Client: The target is quinol monooxygenase YgiN: MIVIAGFYRFPVDQLEAVRPAMAKMIELSRAEPGCSHYAFSHDVVEPGLVRVSEAWQDEDALQAHATSAHMAEWRAASAAHGIHDRTITAYEVSGSRSL

The starting nanobody, numbered sequentially along its chain, is: QVQLQESGGGLVQAGGSLRLSCAASGRTSGIEAMGWFRQAPGKEREFVAAVVWNSGTTYNADSVKGRFTISRDNAKNTVSLQMNSLKPEDTAVYYCAAQVLLDNGFEEFDYWGQGTQVTVSS

Structure prediction before any mutation:
């Protein structure tokens, strides 16, 4: 299983304008067969900081996501709204448990 | 591994038009989007327009909506920007940019042209 954690930044005045594109990206990503988790979240302390968390079955699922039509749409839409400071890390995990 | 070459910049009167063109060469098979950014003196680079390569979906900055039209020719790996009703505030260096799918698959616009000057006189 692969867990994605990280963040992007947006100008604060662009957050409402990009929200429909974020919602669509989340909806379509959650519908992918190998996706068990996909979310964007506003950071409660830093305005314009958007946290990203994802979980993918394997590398093939993540690669299918990376080459998807909705990912291509997201890259262009997010650039149009001033996305910057992209910091995304993939973690290969050996297991998980509820806390 | 992608080279971008802009053309079509120049000096034009307010209310006039210009057409910018950008040709991509090299490893172009991974192009996901192409677009235009601009930078006026003393300002940050700002988004102008982009097109998603396979779908043809376009995005325009609010400041140019209705005046600028982006188009693509997938066979020639070119993107064009038709700029109509030009204003002095459109004066900037215009950069062609491309998003290319790499091993990470999450890149922003990664490849940039040298830029072409557009000057709109009042």
């Amino acid at each position: 299983m692969i867990v994605i954690a990280g963040f992007y930044r947006f100008p604060v005045d662009q957050l409402e304008a990009v929200r429909p594109a974020m919602a669509k990206m989340i909806e379509l990503s959650r519908a992918e067969p190998g996706c068990s988790h996909y979310a964007f979240s506003h950071d409660v302390v830093e305005p314009g900081l958007v946290r990203v968390s994802e979980a993918w079955q394997d590398e093939d699922a993540l690669q299918a996501h990376a080459t998807s039509a909705h990912m291509a749409e997201w890259r262009a839409a997010s650039a149009a709204h001033g996305i910057h400071d992209r910091t995304i890390t993939a973690y290969e995990v050996s297991g998980s448990r509820s806390l | 591994q992608v080279q971008l070459q802009e053309s079509g910049g120049g000096l034009v009167q307010a209310g006039g038009s210009l057409r910018l063109s950008c040709a991509a060469s090299g490893r172009t098979s991974g192009i996901e989007a192409m677009g235009w950014f601009r930078q006026a003196p003393g300002k940050e680079r700002e988004f102008v327009a982009a097109v998603v390569w396979n779908s043809g979906t376009t995005y325009n900055a609010d400041s140019v909506k209705g005046r600028f039209t982006i188009s693509r020719d997938n066979a020639k790996n070119t993107v064009s920007l038709q700029m109509n009703s030009l204003k002095p505030e459109d004066t900037a260096v215009y950069y062609c940019a491309a998003q290319v799918l790499l091993d990470n698959g999450f890149e922003e616009f990664d490849y940039w042209g040298q830029g072409t000057q557009v000057t709109v006189s009042s």

Consultant: The structures and binding effects are computed, not measured, and may be mistaken.

Client: How does D103E look for binding?

Consultant: Unremarkable, with predicted binding about unchanged. In the binder's CDR3 loop, either acid only grazes target Q63. Binder F106 loses its packing against target R86, at no apparent cost. The starting design remains the baseline.

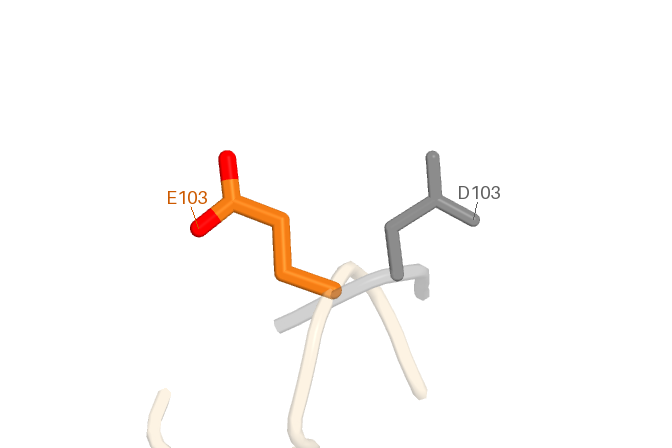
D103E, with the old side chain gray and the new one orange; target residues, blue in close-ups, are too distant to appear here. The close-ups each come from a single predicted structure, whose polar contacts are dashed; some don't hold up in repeat predictions, and the text doesn't count them.

Client: Suppose T57N/E107G were present. Would the nanobody become a poorer binder?

Consultant: No, a better one in the predictions, and this becomes the baseline. In CDR2, N57 hydrogen-bonds to and packs against target E73, as threonine does. In CDR3, E107 brushes target R75 and R86, while glycine brushes only R75. These contacts don't explain the gain, and neither mutation can be credited alone.

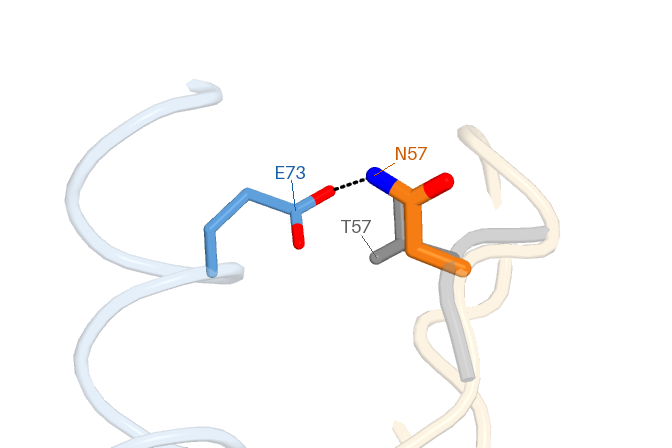
T57N beside target E73.

Client: Could you help me understand the effect of V52Y on recognition of the target?

Consultant: Predicted recognition suffers badly, so valine stays. V52, in CDR2, rests against target A72 and E73, whereas the variant cannot be placed reliably on the target. A tyrosine ring is probably too large for a spot so close to the helix.

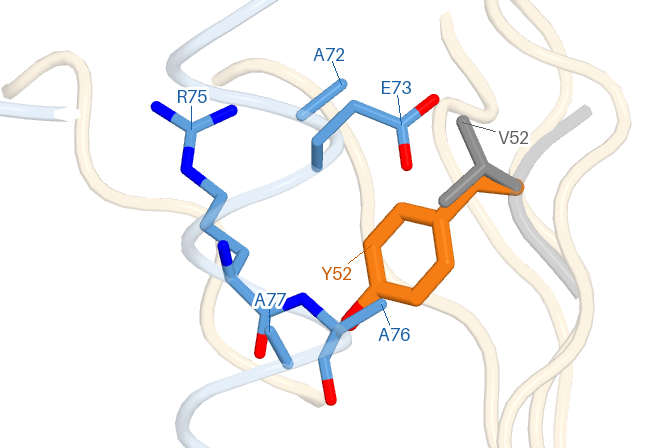
V52Y laid onto the baseline pose, with target A72, E73, R75, A76 and A77.

Client: Is the N57T/F106L/F109I variant a stronger binder?

Consultant: No, it is predicted to be far weaker, with no dependable pose, and is dropped. In the baseline, N57 bonds to target E73, while CDR3's F106 and F109 lie against target R86 and A79 respectively. The starting design accommodates T57, so I suspect the loss of the aromatic rings, though no mutation is isolated.

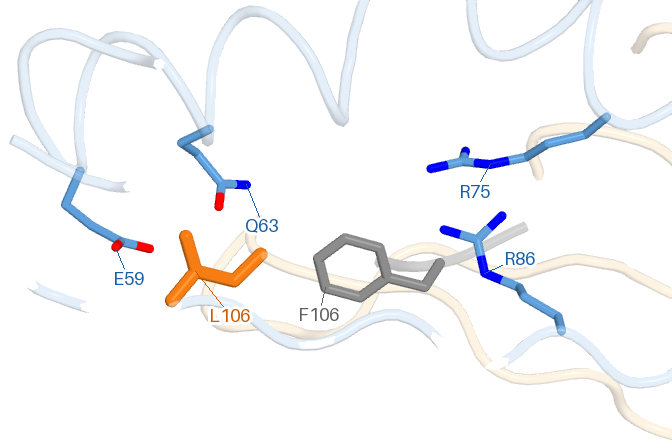
F106L laid onto the baseline pose, with target E59, Q63, R75 and R86.

Client: Does E32D/V52S/F106V strengthen the binder's hold?

Consultant: No, modelled binding gets much weaker, and the baseline stands. E32, in CDR1, forms a salt bridge with target R75, V52 meets target A72 and E73, and F106 holds target R86 by packing and a backbone hydrogen bond. All the replacements are smaller and may fall short of their partners, but no trustworthy pose emerges to confirm that.

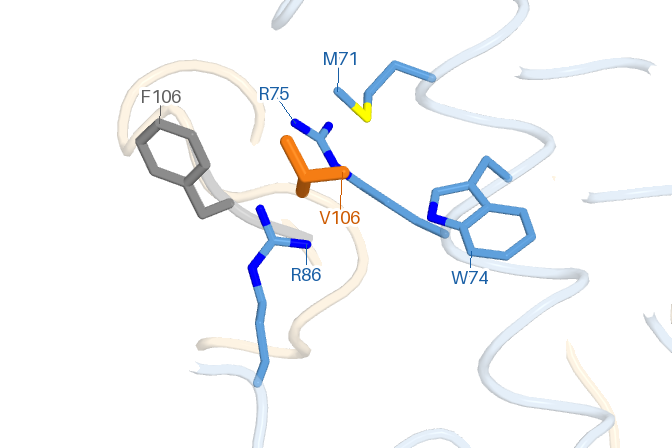
F106V laid onto the baseline pose, with target M71, W74, R75 and R86.

Client: How does E32Q look for binding?

Consultant: Promising: predicted binding improves, making this the baseline. Q32 still rests on target A72 but gives up the salt bridge to target R75. That arginine pairs with binder E108 instead and loses its hydrogen bond to the backbone of binder G105. A neutral amide may preserve the fit while freeing R75 for another acidic partner.

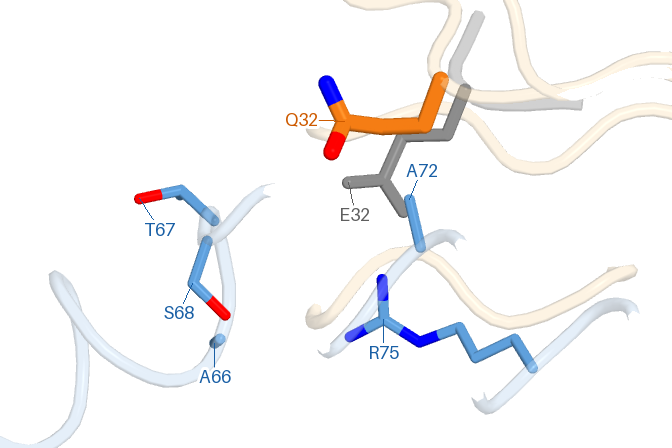
E32Q with target A66, T67, S68, A72 and R75.

Client: Suppose Y59W were present. Would binding be poorer?

Consultant: Yes, it is expected to be far poorer, so tyrosine stays. Y59, in CDR2, hydrogen-bonds to target E73 and lies over A76 and A77. Tryptophan extends that packing to target A80 and H81 but loses the bond. Binder G107 also loses its backbone bond to target R75, and binder E108 its packing and salt bridge with target R86. The cost may lie partly in those CDR3 losses.

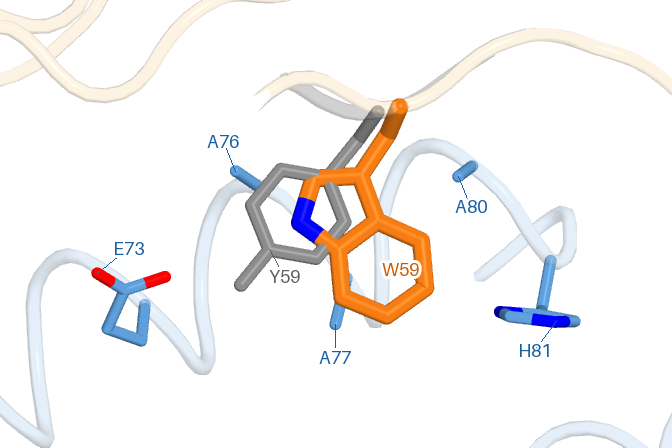
Y59W with target E73, A76, A77, A80 and H81.

Client: I wonder what Q32K/Q99R/G107S does to recognition.

Consultant: Computed recognition suffers severely, and the variant, lacking a credible pose, is set aside. In the baseline, Q32 touches target A72, while CDR3's Q99 packs against target R75 and the G107 backbone bonds to it. New positive charges near that arginine could repel it, and serine could restrict the loop, but these effects can't be separated.

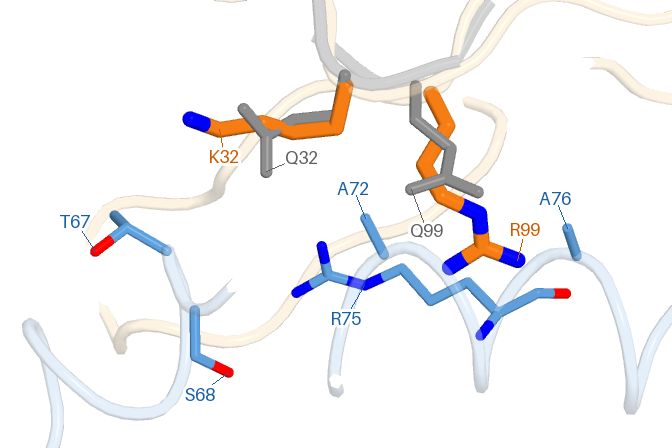
Q99R and Q32K laid onto the baseline pose, with target T67, S68, A72, R75 and A76.

Client: Is the A33I/Q99G/N104F variant a stronger binder?

Consultant: Yes, it is predicted to be stronger, and becomes the baseline. In CDR1, A33 has no lasting contact, whereas I33 packs against target R75. G99 largely gives up glutamine's contact with that arginine, and position 104 goes from no stable contact to skimming target R86.

The pose also shifts. Binder Q32 gains a hydrogen bond to the backbone of target A66, and the backbones of binder V100 and E108 bond to R75 in place of G107. Packing is lost between binder F106 and target L62, and between binder E108 and target R86. Glycine may make room for isoleucine, but the credit belongs to the set.

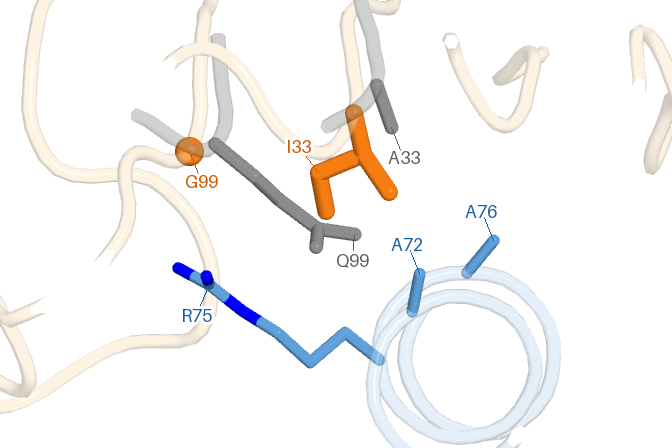
Q99G and A33I with target A72, R75 and A76.

Client: Does G30S/L102D strengthen the hold on the target?

Consultant: No, predicted binding stays roughly where it is, and the baseline is kept. Position 30 in CDR1 makes no persistent contact either way, and L102D in CDR3 removes only a glancing touch on target Q63.

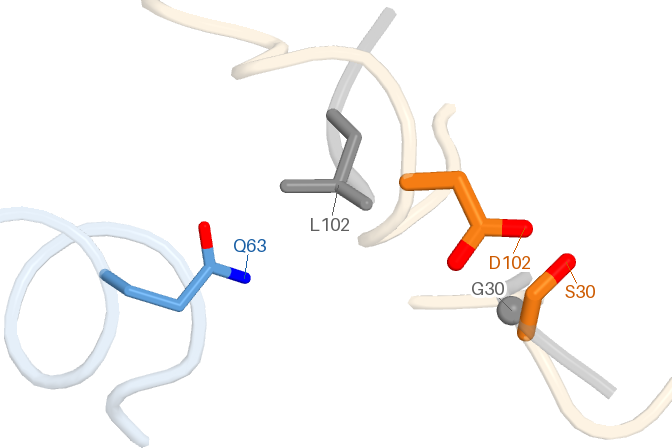
L102D and G30S, with target Q63.

Client: How does V52T/L102I look for binding?

Consultant: Poor; modelled binding deteriorates, so neither is kept. T52 retains the packing against target A72 and E73 and even adds a hydrogen bond to E73, while I102 loses the faint contact with target Q63. Taking a hydroxyl out of water may cost more than the new bond repays, although V52T isn't isolated here.

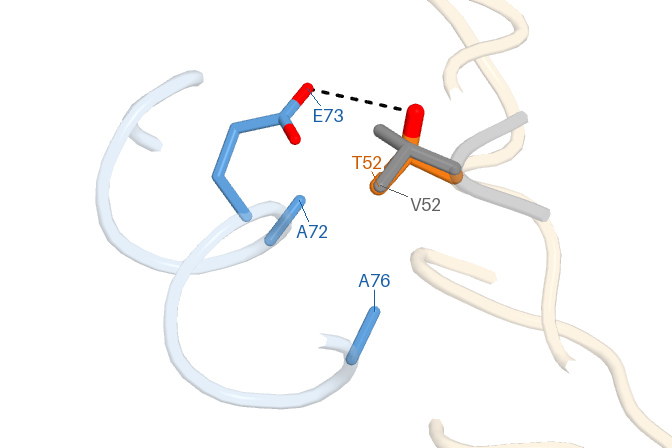
V52T with target A72, E73 and A76.

Client: Suppose V52I/F106L/D110M were present. Would this be a poorer binder?

Consultant: Yes, a far poorer one by prediction, with no convincing pose, so the baseline holds. Methionine cannot replace the salt bridge between CDR3's D110 and target R75, and isoleucine may crowd target A72 and E73 where valine fits. F106 only grazes target R86 in this baseline, but its mutation could still contribute.

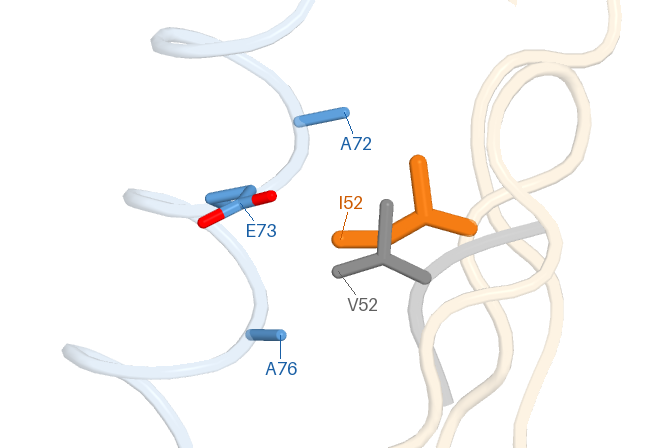
V52I laid onto the baseline pose, with target A72, E73 and A76.

Client: Could you help me understand how L102D alone affects recognition?

Consultant: Predicted recognition looks essentially the same, and leucine stays. Aspartate again loses the slight touch on target Q63, suggesting that this side chain contributes little.

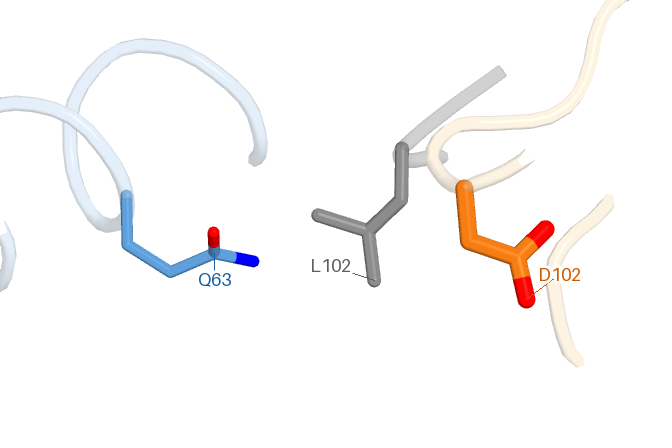
L102D with target Q63.

Client: Is the Q32L/N57E/G99L variant a stronger binder?

Consultant: No, it is computed to be much weaker, and is discarded. Leucine cannot make Q32's hydrogen bonds to target R75 and the A66 backbone. N57E puts an acid where asparagine bonds to the acidic target E73, and G99L adds bulk where glycine just reaches R75. Each is a plausible cause, but the pose is too uncertain to say more.

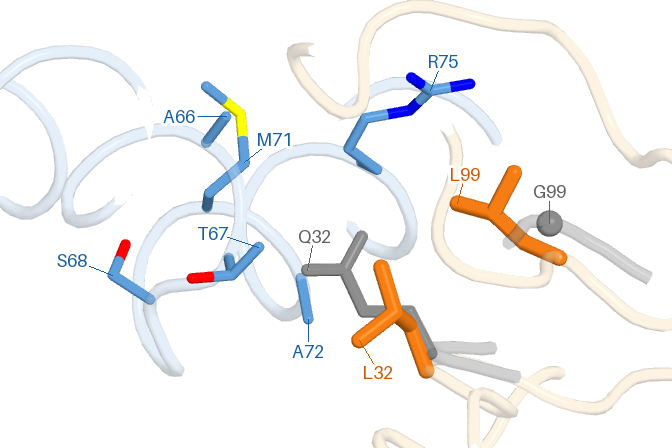
Q32L and G99L laid onto the baseline pose, with target A66, T67, S68, M71, A72 and R75.

Client: Does Y59W strengthen the hold of the present baseline?

Consultant: No, predicted binding stays about level, and tyrosine is retained. Tryptophan again trades the hydrogen bond to target E73 for added packing on A80 and H81. This time no CDR3 contacts are lost, and binder F109 gains packing against target A79. The mutation's cost seems to depend on how the rest of the binder sits.

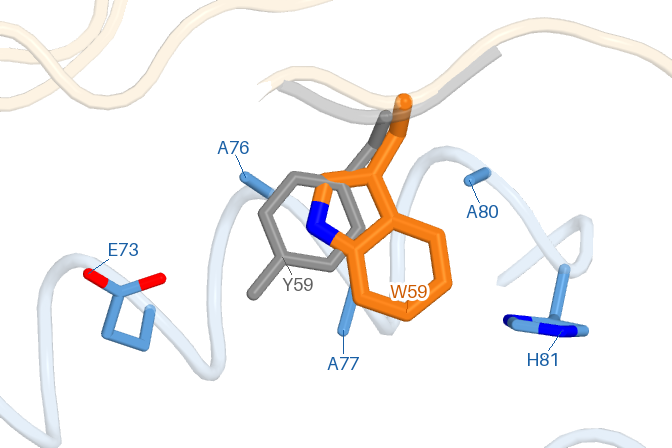
Y59W with target E73, A76, A77, A80 and H81.

Client: How does N57T/V100A/D110F look for binding?

Consultant: Very poor; predicted binding falls sharply, with no reliable pose, and the baseline is unchanged. N57 bonds to target E73, while V100's backbone and D110's charge engage target R75. Threonine can bond to E73 and alanine keeps a backbone, so the lost acid is my main suspect, though it is never mutated alone.

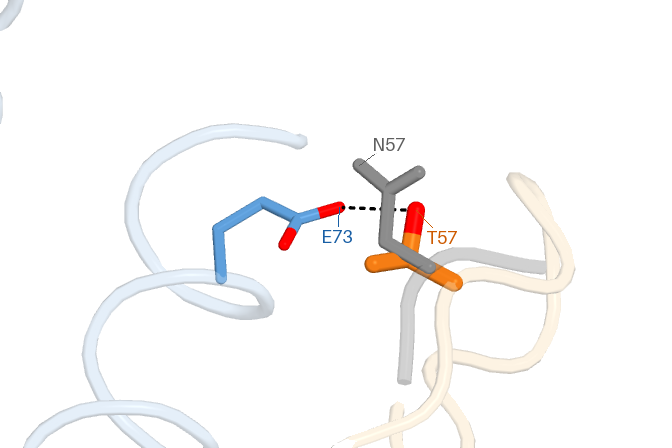
N57T laid onto the baseline pose, with target E73.

Client: Which design comes out best overall?

Consultant: The one carrying E32Q/A33I/T57N/Q99G/N104F/E107G, which has a confidently modelled interface and is predicted to bind far better than the start: QVQLQESGGGLVQAGGSLRLSCAASGRTSGIQIMGWFRQAPGKEREFVAAVVWNSGNTYNADSVKGRFTISRDNAKNTVSLQMNSLKPEDTAVYYCAAGVLLDFGFGEFDYWGQGTQVTVSS

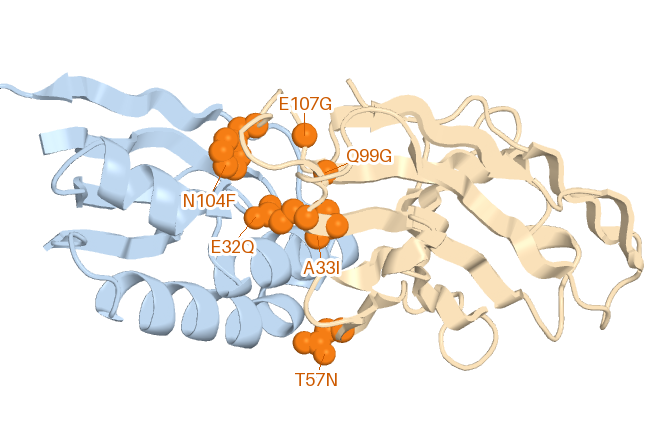
The final complex, with the target pale blue, the binder pale orange and side chains that differ from the start as orange spheres.

Client: What does this target want from a binder?

Consultant: The predictions favor surrounding target R75 with complementary partners: a neutral amide at binder position 32, hydrophobic packing from I33 alongside a small G99, backbone hydrogen bonds from V100 and E108, and acids at 108 and 110. Binder E108 also pairs with target R86.

For target E73, they favor uncharged hydrogen-bond donors, namely binder S55, N57 and Y59, with a compact, nonpolar valine at 52. The target's helical alanines take aromatic cover, with binder Y59 over A76 and A77 and framework F47 over A79 and A80, while binder L101 rests on target T67. Binder positions 30, 102 and 103 appear tolerant of the mutations tried.

The predictions argue against a bulky ring at binder position 52, and tryptophan at 59 is neutral at best. Less certainly, because the evidence comes from combined mutations, they discourage other replacements for V52, positive charges or leucines at 32 and 99, an acid at 57, and giving up F106 or D110.